# A nanobody against a bacterial pyridoxamine 5'-phosphate oxidase N-terminal domain-containing protein

A phenylalanine on a helix stood at the centre of the site on this bacterial pyridoxamine 5'-phosphate oxidase N-terminal domain-containing protein, with a histidine beside it and a set of strands nearby. The binder was a nanobody of 116 residues. All structures described here, and every gain, loss or lack of change in binding, were estimated by computation rather than measured.

Target sequence: MTAKLKKEIFAYFKQTQPVYLATNDGNEPRVRPVTLIWFEEKFWIATGSSDAKVKQLFSNDNIEFCLPIKDDKNMGYIRGAGIAEIMEDLVTRTKIADNIEFIKHFWQDPSDPDFVLLHIDLQEIEYLPIGQMLATRMKI

Starting nanobody: QVQLQESGGGLVQAGGSLRLSCVASGRLADDSKSVWFRQAPGKERKFVAAISSGSTKYAESVKGRFTISRDNAKNTVHLQMNSLKPEDTAVYYCHSGIPPPLQEYWGKGTQVTVSS

Predicted starting complex, target first:
């Protein structure tokens, strides 16, 4: 991926934003909206331990997220495929919880076992620029 | 849109009891988490108690004195506050929902004042 293209793509990521996350439930695809966290040049997701996606990720840690992008007339997207890793490191969990406002509304203690922090090890991006007909797929 | 309304606050002597209620205007999802927070004058908002799917958690300062409960039939979360202390004086806020980008809601708060 060229430095120019990477800069263009990553300009779409905010500290927090909604994306659609796909996971695997055996052979069945599952998808739901999540907050994708972009922080310290890494992607994270915070979720509850009883959430169905957590059980699915124990069985199969492959994921893809889709970030729709648009202007007034047209759409594009950024699809990120990779591996979701559960972060048990308290230093990392504390840093994320202290910097991402919504987390402490739901998990007040970073060591709370109900607080599941996922790191997304991004392996591939597919990018359809707004208003274009051809997507570019890139390994990372 | 769900709206949350707290009630049951007021003035009480130390050692007394109050029961707070938080009524939702719409049906709460079974997987939603409900939390009571409180904010004393000049201080930041602090966690008091939480309930999710029958599991409860409490701030250390209120354990054994406060009990959170949920009545799904009435769309209501309660906070039973016993053995109240002047340090419990605060505005109490109800929070409910599921993590963003899905819905989370806050009530407007109810004042609890504990006189010595």

Residues are numbered sequentially along each chain, without an antibody numbering scheme. Each variant was built on, and compared with, the best design so far, called the reference.

## The CDR3 tip and the target's strands

In the starting design, binder Pro100 lay against target Phe102 and Phe106 and made a backbone hydrogen bond to target Thr35. The replacement P100V was predicted to weaken binding. The valine sat against target Val34 and Thr47, while binder Leu102 took over the proline's former contacts. Binder Pro101 lost target Pro18, Val34 and Thr35, a cost that the valine apparently did not repay.

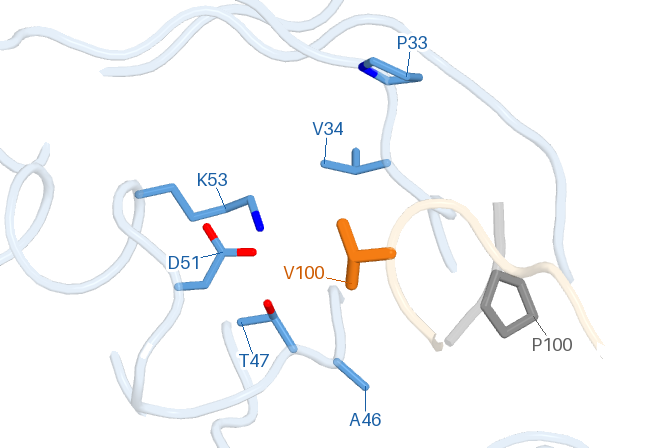
P100V near target Val34, Thr47 and Lys53, with the old binder laid onto the new pose, the old side chain gray, the new one orange and target residues blue. Here and below, any dashes link polar atoms that lie close in one sampled model; some don't hold up in repeat predictions, and the text doesn't count them.

V35R/I98N/P100L changed the same proline along with binder Val35, which grazed target His105 and Gln108, and Ile98, which grazed target Phe106. Predicted binding weakened. Arg35 hydrogen-bonded to the backbone of target His105, and Leu100 met target Val34, Thr35 and Thr47. However, binder Lys33 lost its hold on target Phe106, and binder His95 parted from His105. The arginine may have displaced these neighbours, although its effect was not isolated.

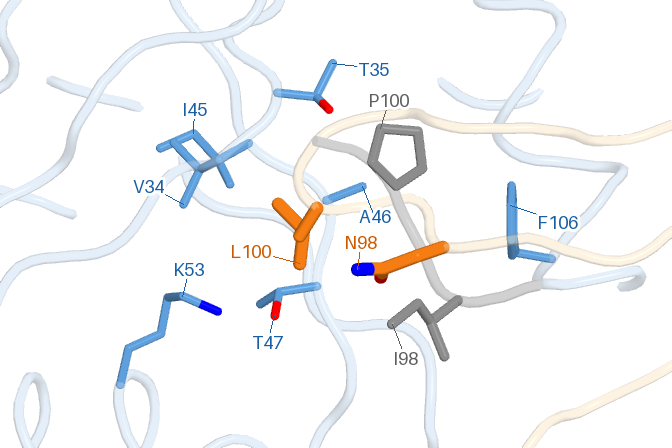
P100L and I98N with target Val34, Thr35, Thr47 and Phe106, the old binder laid onto the new pose.

## The helix histidine

Binder Glu104 hydrogen-bonded to target His105 and rested against Phe106. Its replacement, E104L, was predicted to weaken binding greatly. No reliable pose emerged, so new contacts could not be assigned. Leucine cannot accept a side-chain hydrogen bond, which suggested that the polar link to the histidine mattered.

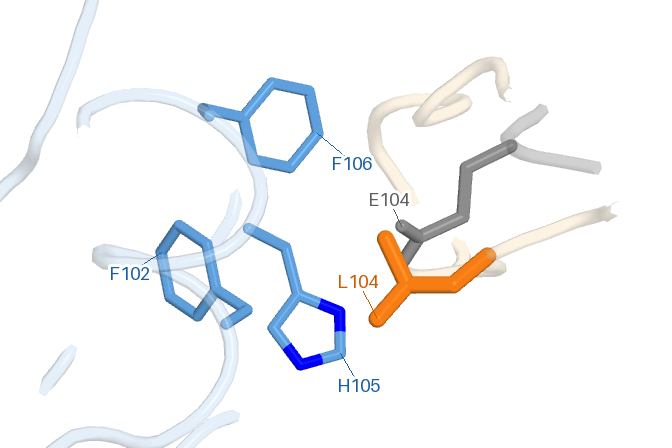
E104L beside target Phe102, His105 and Phe106.

## The CDR3 prolines

P100L alone put leucine in place of the proline that touched target Phe102 and Phe106. The variant was predicted to weaken binding. Like valine, leucine settled on target Val34 and Thr47, and the backbones of binder Pro99 and Leu102 bonded to target Thr35. Binder Pro101 again gave up much of its packing, so a longer hydrophobic side chain seemed no remedy for the shifted loop.

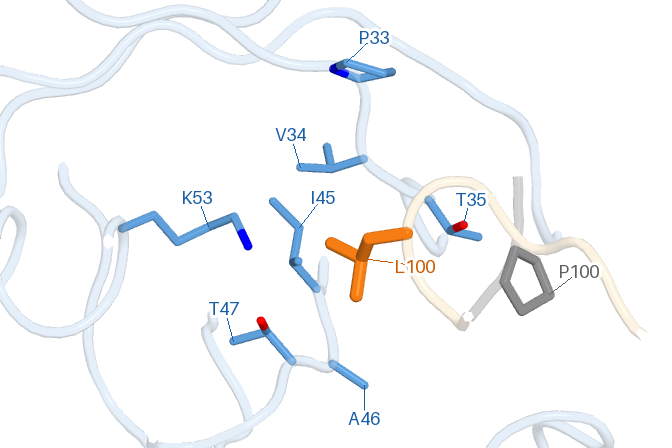
P100L near target Val34, Thr35 and Thr47, with the old binder superimposed on the new pose.

Binder Pro101 covered target Pro18, Pro33, Val34 and Thr35. With P101L, predicted binding was weaker. The leucine kept only target Pro33, and binder Pro100 left the target's phenylalanines for Val34. Proline's compact ring probably both fitted the strand surface and held its neighbour in place.

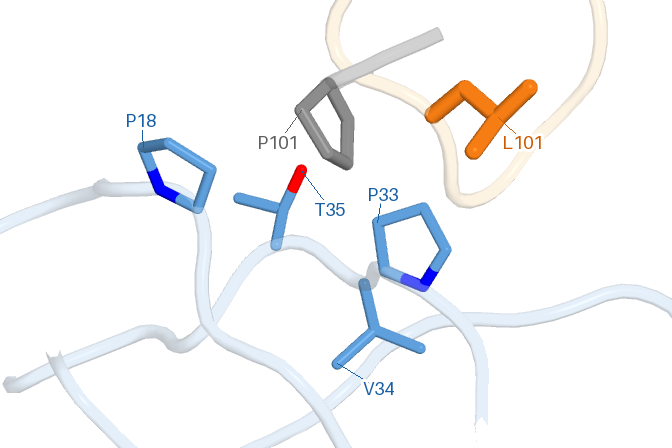
P101L against target Pro18, Pro33, Val34 and Thr35.

P101K exchanged that same strand-facing proline for lysine. A large weakening of binding was predicted, and the complex could not be modelled with confidence. A long, charged side chain plausibly suited this mostly nonpolar patch poorly, besides removing a restraint on the loop.

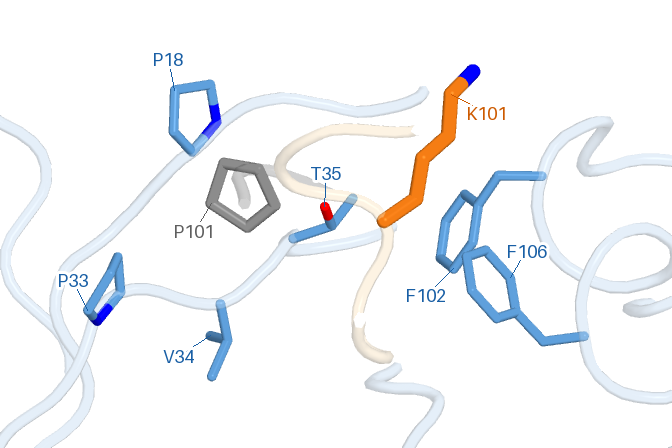
P101K laid onto the earlier design's pose, near target Pro18, Pro33, Val34 and Thr35.

## Around target Phe106 and Asp112

In the reference, binder Lys33 lay along target Phe106 and hydrogen-bonded to its backbone, binder Val35 brushed target His105 and Gln108, and binder Lys57 formed a salt bridge with target Asp112. K33E/V35A/K57D was predicted to weaken binding severely, leaving no trustworthy pose. Carboxylates could neither donate a hydrogen bond to a backbone carbonyl nor pair with aspartate. The charge reversals were thus likely contributors, but the three replacements were not separated.

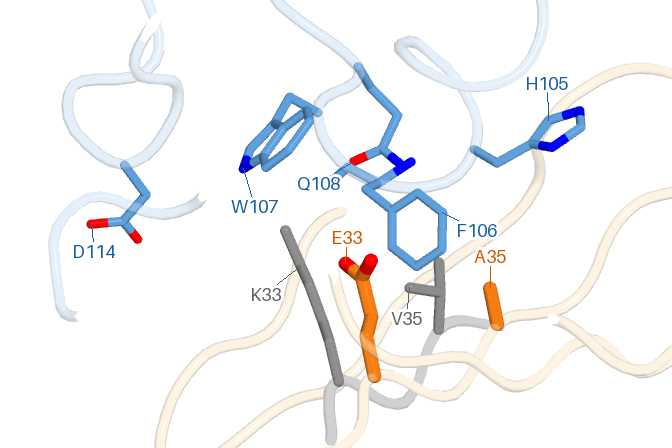
K33E and V35A with target His105, Phe106 and Gln108.

I98T altered a binder isoleucine that only skimmed target Phe106. This replacement was predicted to strengthen binding, and the variant became the reference. Threonine touched the phenylalanine just as lightly, so the contacts did not explain the gain.

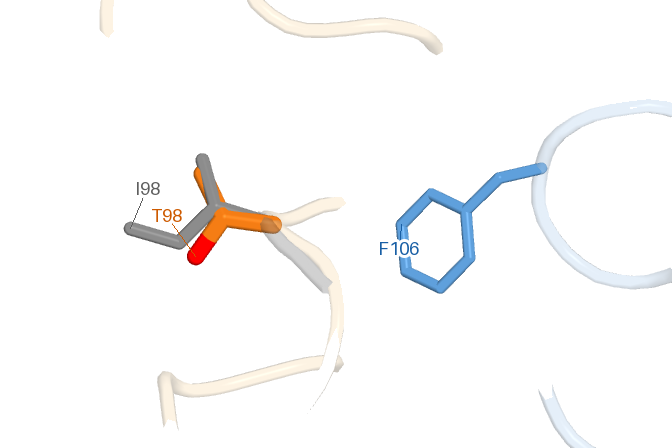
I98T beside target Phe106.

## The loop tip between helix and strands

With Thr98 carried forward, P100E replaced the binder proline lying on target Phe102 and Phe106. Predicted binding was essentially unchanged, and the reference was kept. The loop shifted as it had with valine and leucine, but Glu100 added a hydrogen bond to target Thr47 and a salt bridge to Lys53. These polar contacts may have offset the lost packing, despite the nearby negative charge of target Asp51.

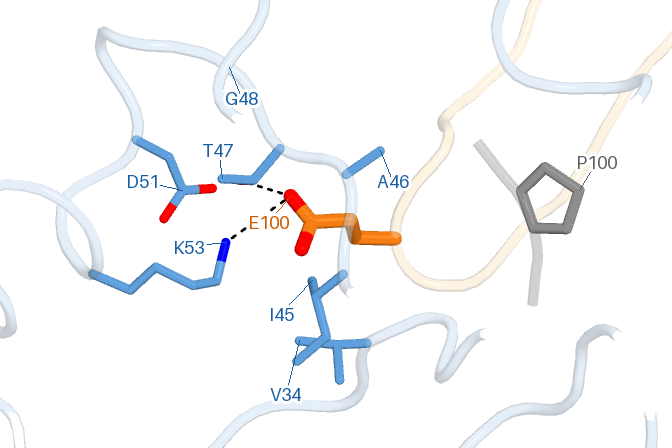
P100E among target Val34, Thr47, Asp51 and Lys53, with the old binder laid onto the new pose.

## CDR3 along the aromatic helix

Binder His95 leaned on target His105 and Phe106. Shortening it through H95S was predicted to weaken binding sharply. The resulting pose was uncertain, but serine was probably too small to replace the ring's contact with the helix.

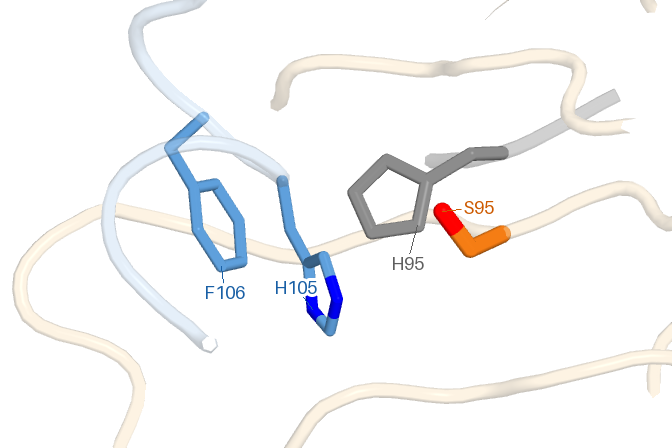
H95S next to target His105 and Phe106.

G97S/T98W/E104A changed binder Gly97 and Thr98, both in marginal contact with target Phe106, and Glu104, the hydrogen-bond partner of target His105. The prediction was much weaker binding, with no dependable structure. Loss of the glutamate would fit the E104L result, although added bulk at the other positions could also have contributed.

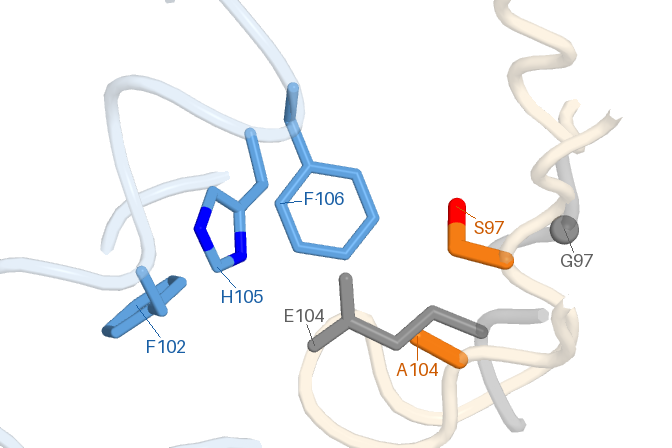
E104A and G97S near target Phe102, His105 and Phe106.

Binder Pro99 nestled against target Phe102, Phe106 and Trp107. G97P/P99Q/P100L replaced it together with Gly97 and Pro100, which also lay at target Phe106. This combination was predicted to weaken binding greatly, and no pose could be trusted. Adding one proline and removing two may have reshaped the loop, but no single replacement could be blamed.

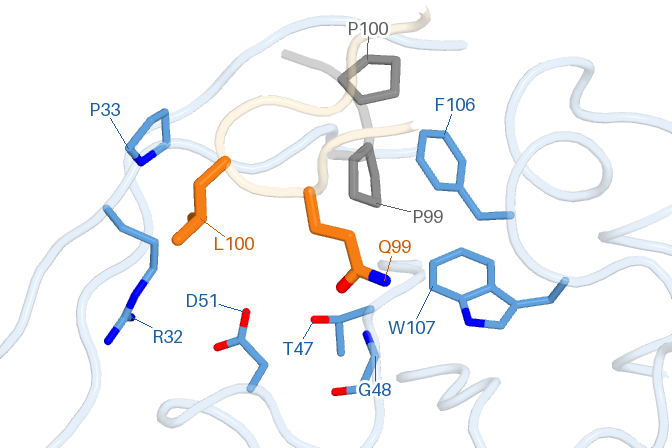
P99Q and P100L laid onto the earlier design's pose, with target Pro33, Thr47, Phe106 and Trp107.

## The strand surface and the flanks of CDR3

P101M placed methionine where binder Pro101 had covered target Pro18, Pro33, Val34 and Thr35. Binding was predicted to be far weaker. Methionine retained only target Pro33, and binder Pro99 and Pro100 both lost target Phe102. As with leucine and lysine, a flexible side chain seemed unable to reproduce the proline's fit.

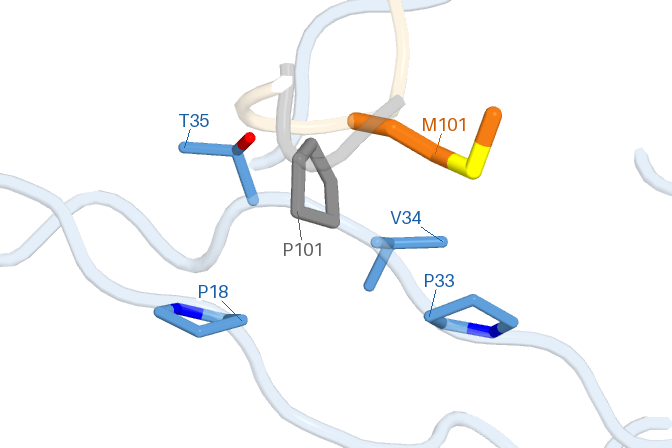
P101M against target Pro18, Pro33, Val34 and Thr35.

T98I/P100E/Q103E involved binder Thr98, at the edge of target Phe106; Pro100, on target Phe102 and Phe106; and Gln103, which had no persistent contact. Together the replacements were predicted to strengthen binding, and all passed into the new reference. Glu100 again engaged target Val34, Thr47 and Lys53, and the backbones of binder Pro99 and Leu102 bonded to target Thr35, while binder Pro101 lost packing. The restored Ile98 and the new Glu103 only brushed target Phe106. Because P100E alone had been neutral and threonine had earlier been favored at position 98, the gain may have involved Glu103 or the combination; the contacts did not settle this.

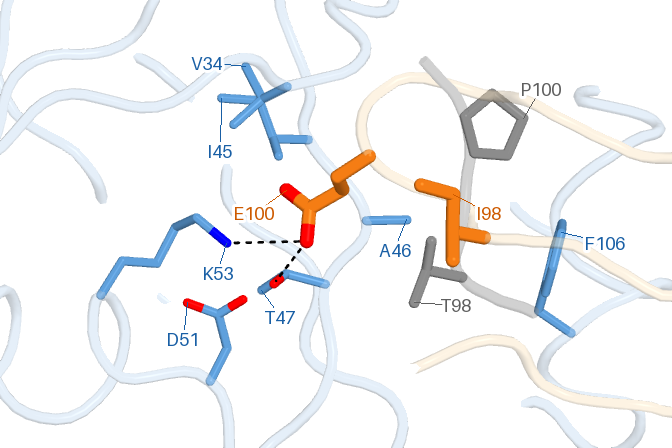
P100E and T98I with target Val34, Thr47, Asp51, Lys53 and Phe106.

On this reference, G97V added a branched side chain where binder Gly97 had scarcely reached target Phe106. It was predicted to weaken binding drastically and gave no reliable model of the complex. The loop may have needed glycine's small size or backbone freedom, in keeping with the earlier variants that included serine or proline here.

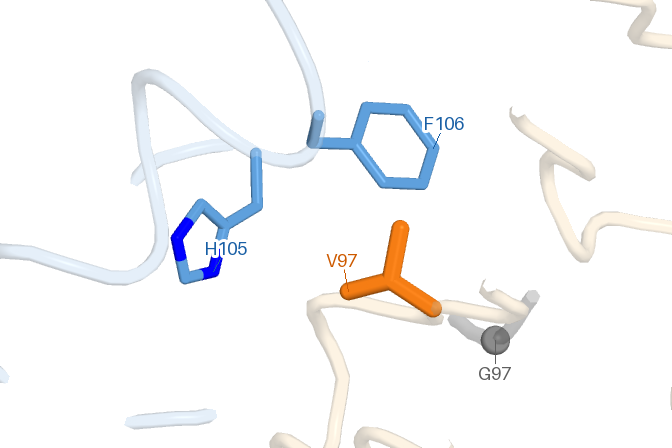
G97V beside target His105 and Phe106.

## Target Lys53 and the outer loops

S52V/S55R/E100L replaced two CDR2 serines that lacked lasting target contacts, along with the binder glutamate paired with target Thr47 and Lys53. Predicted binding fell steeply. Val52 made no stable contact, and Arg55 only grazed target Asp114. Leu100 lay on target Val34, Thr35, Ala46 and Thr47 but offered neither the hydrogen bond nor the salt bridge. Their loss was a likely cause, consistent with the other hydrophobic replacements there, though the CDR2 changes could have shared in it.

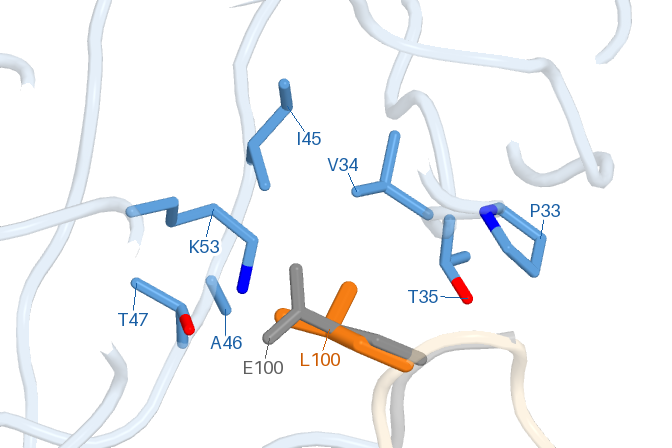
E100L among target Val34, Thr35, Ala46, Thr47 and Lys53.

Binder Ala29, in CDR1, had no regular contact with the target. A29P was predicted to strengthen binding and was carried forward. The proline made no lasting contact either, so the interface offered no direct explanation. It may have stiffened CDR1 in a useful shape.

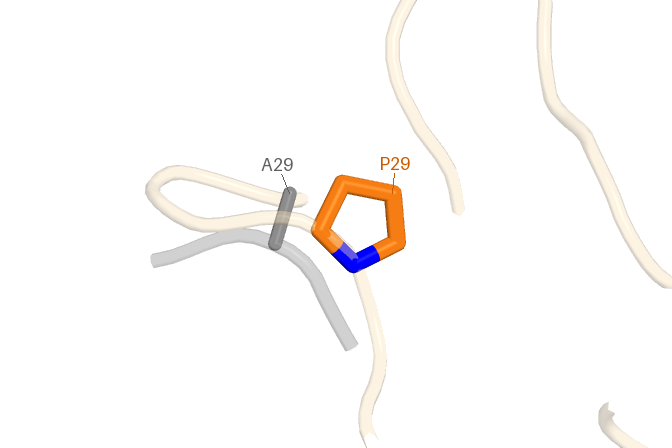
A29P, with no target residue close enough to be drawn.

## The interface as a whole

The best design overall carried A29P/P100E/Q103E relative to the start. It was predicted to bind far more strongly than the starting nanobody, and its interface was modelled with confidence.

Final nanobody: QVQLQESGGGLVQAGGSLRLSCVASGRLPDDSKSVWFRQAPGKERKFVAAISSGSTKYAESVKGRFTISRDNAKNTVHLQMNSLKPEDTAVYYCHSGIPEPLEEYWGKGTQVTVSS

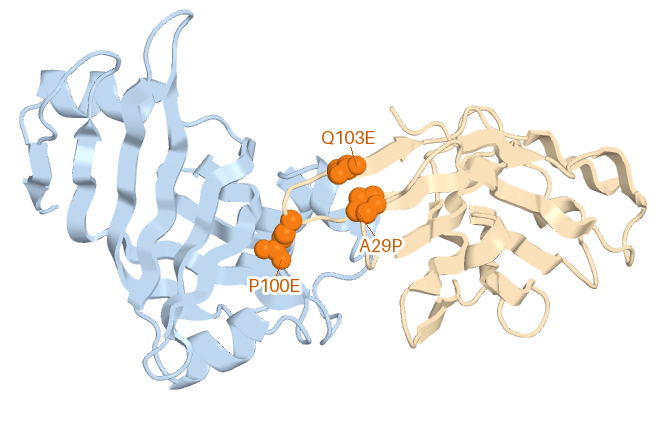
The whole final complex, with the target pale blue, the binder pale orange and the side chains that differ from the start as orange spheres.

The predictions favored a binder that surrounded the target's aromatic helix with rings and nonpolar surface. Binder His95, Pro99, Leu102 and the side chain of Lys33 enclosed target Phe106. Binder Phe37, His95 and Trp106 met target His105, to which binder Glu104 supplied a hydrogen bond. Beyond the helix, binder Phe47 covered target Gln108, and the positive charge of binder Lys57 paired with target Asp112.

Along the strands, the favored arrangement had backbone hydrogen bonds from binder Pro99 and Leu102 to target Thr35, with proline retained at binder position 101. Position 100 accommodated either a proline facing the phenylalanines or, as in the best design, a glutamate reaching target Thr47 and Lys53. Proline was also preferred at binder position 29, outside the contact surface.

The predictions argued against valine or leucine at binder position 100, long flexible side chains at 101, added bulk at 97, a small residue at 95 and loss of the carboxylate at 104. Reversing the charges of binder Lys33 and Lys57 also looked unfavorable, although that evidence came only from a combined variant.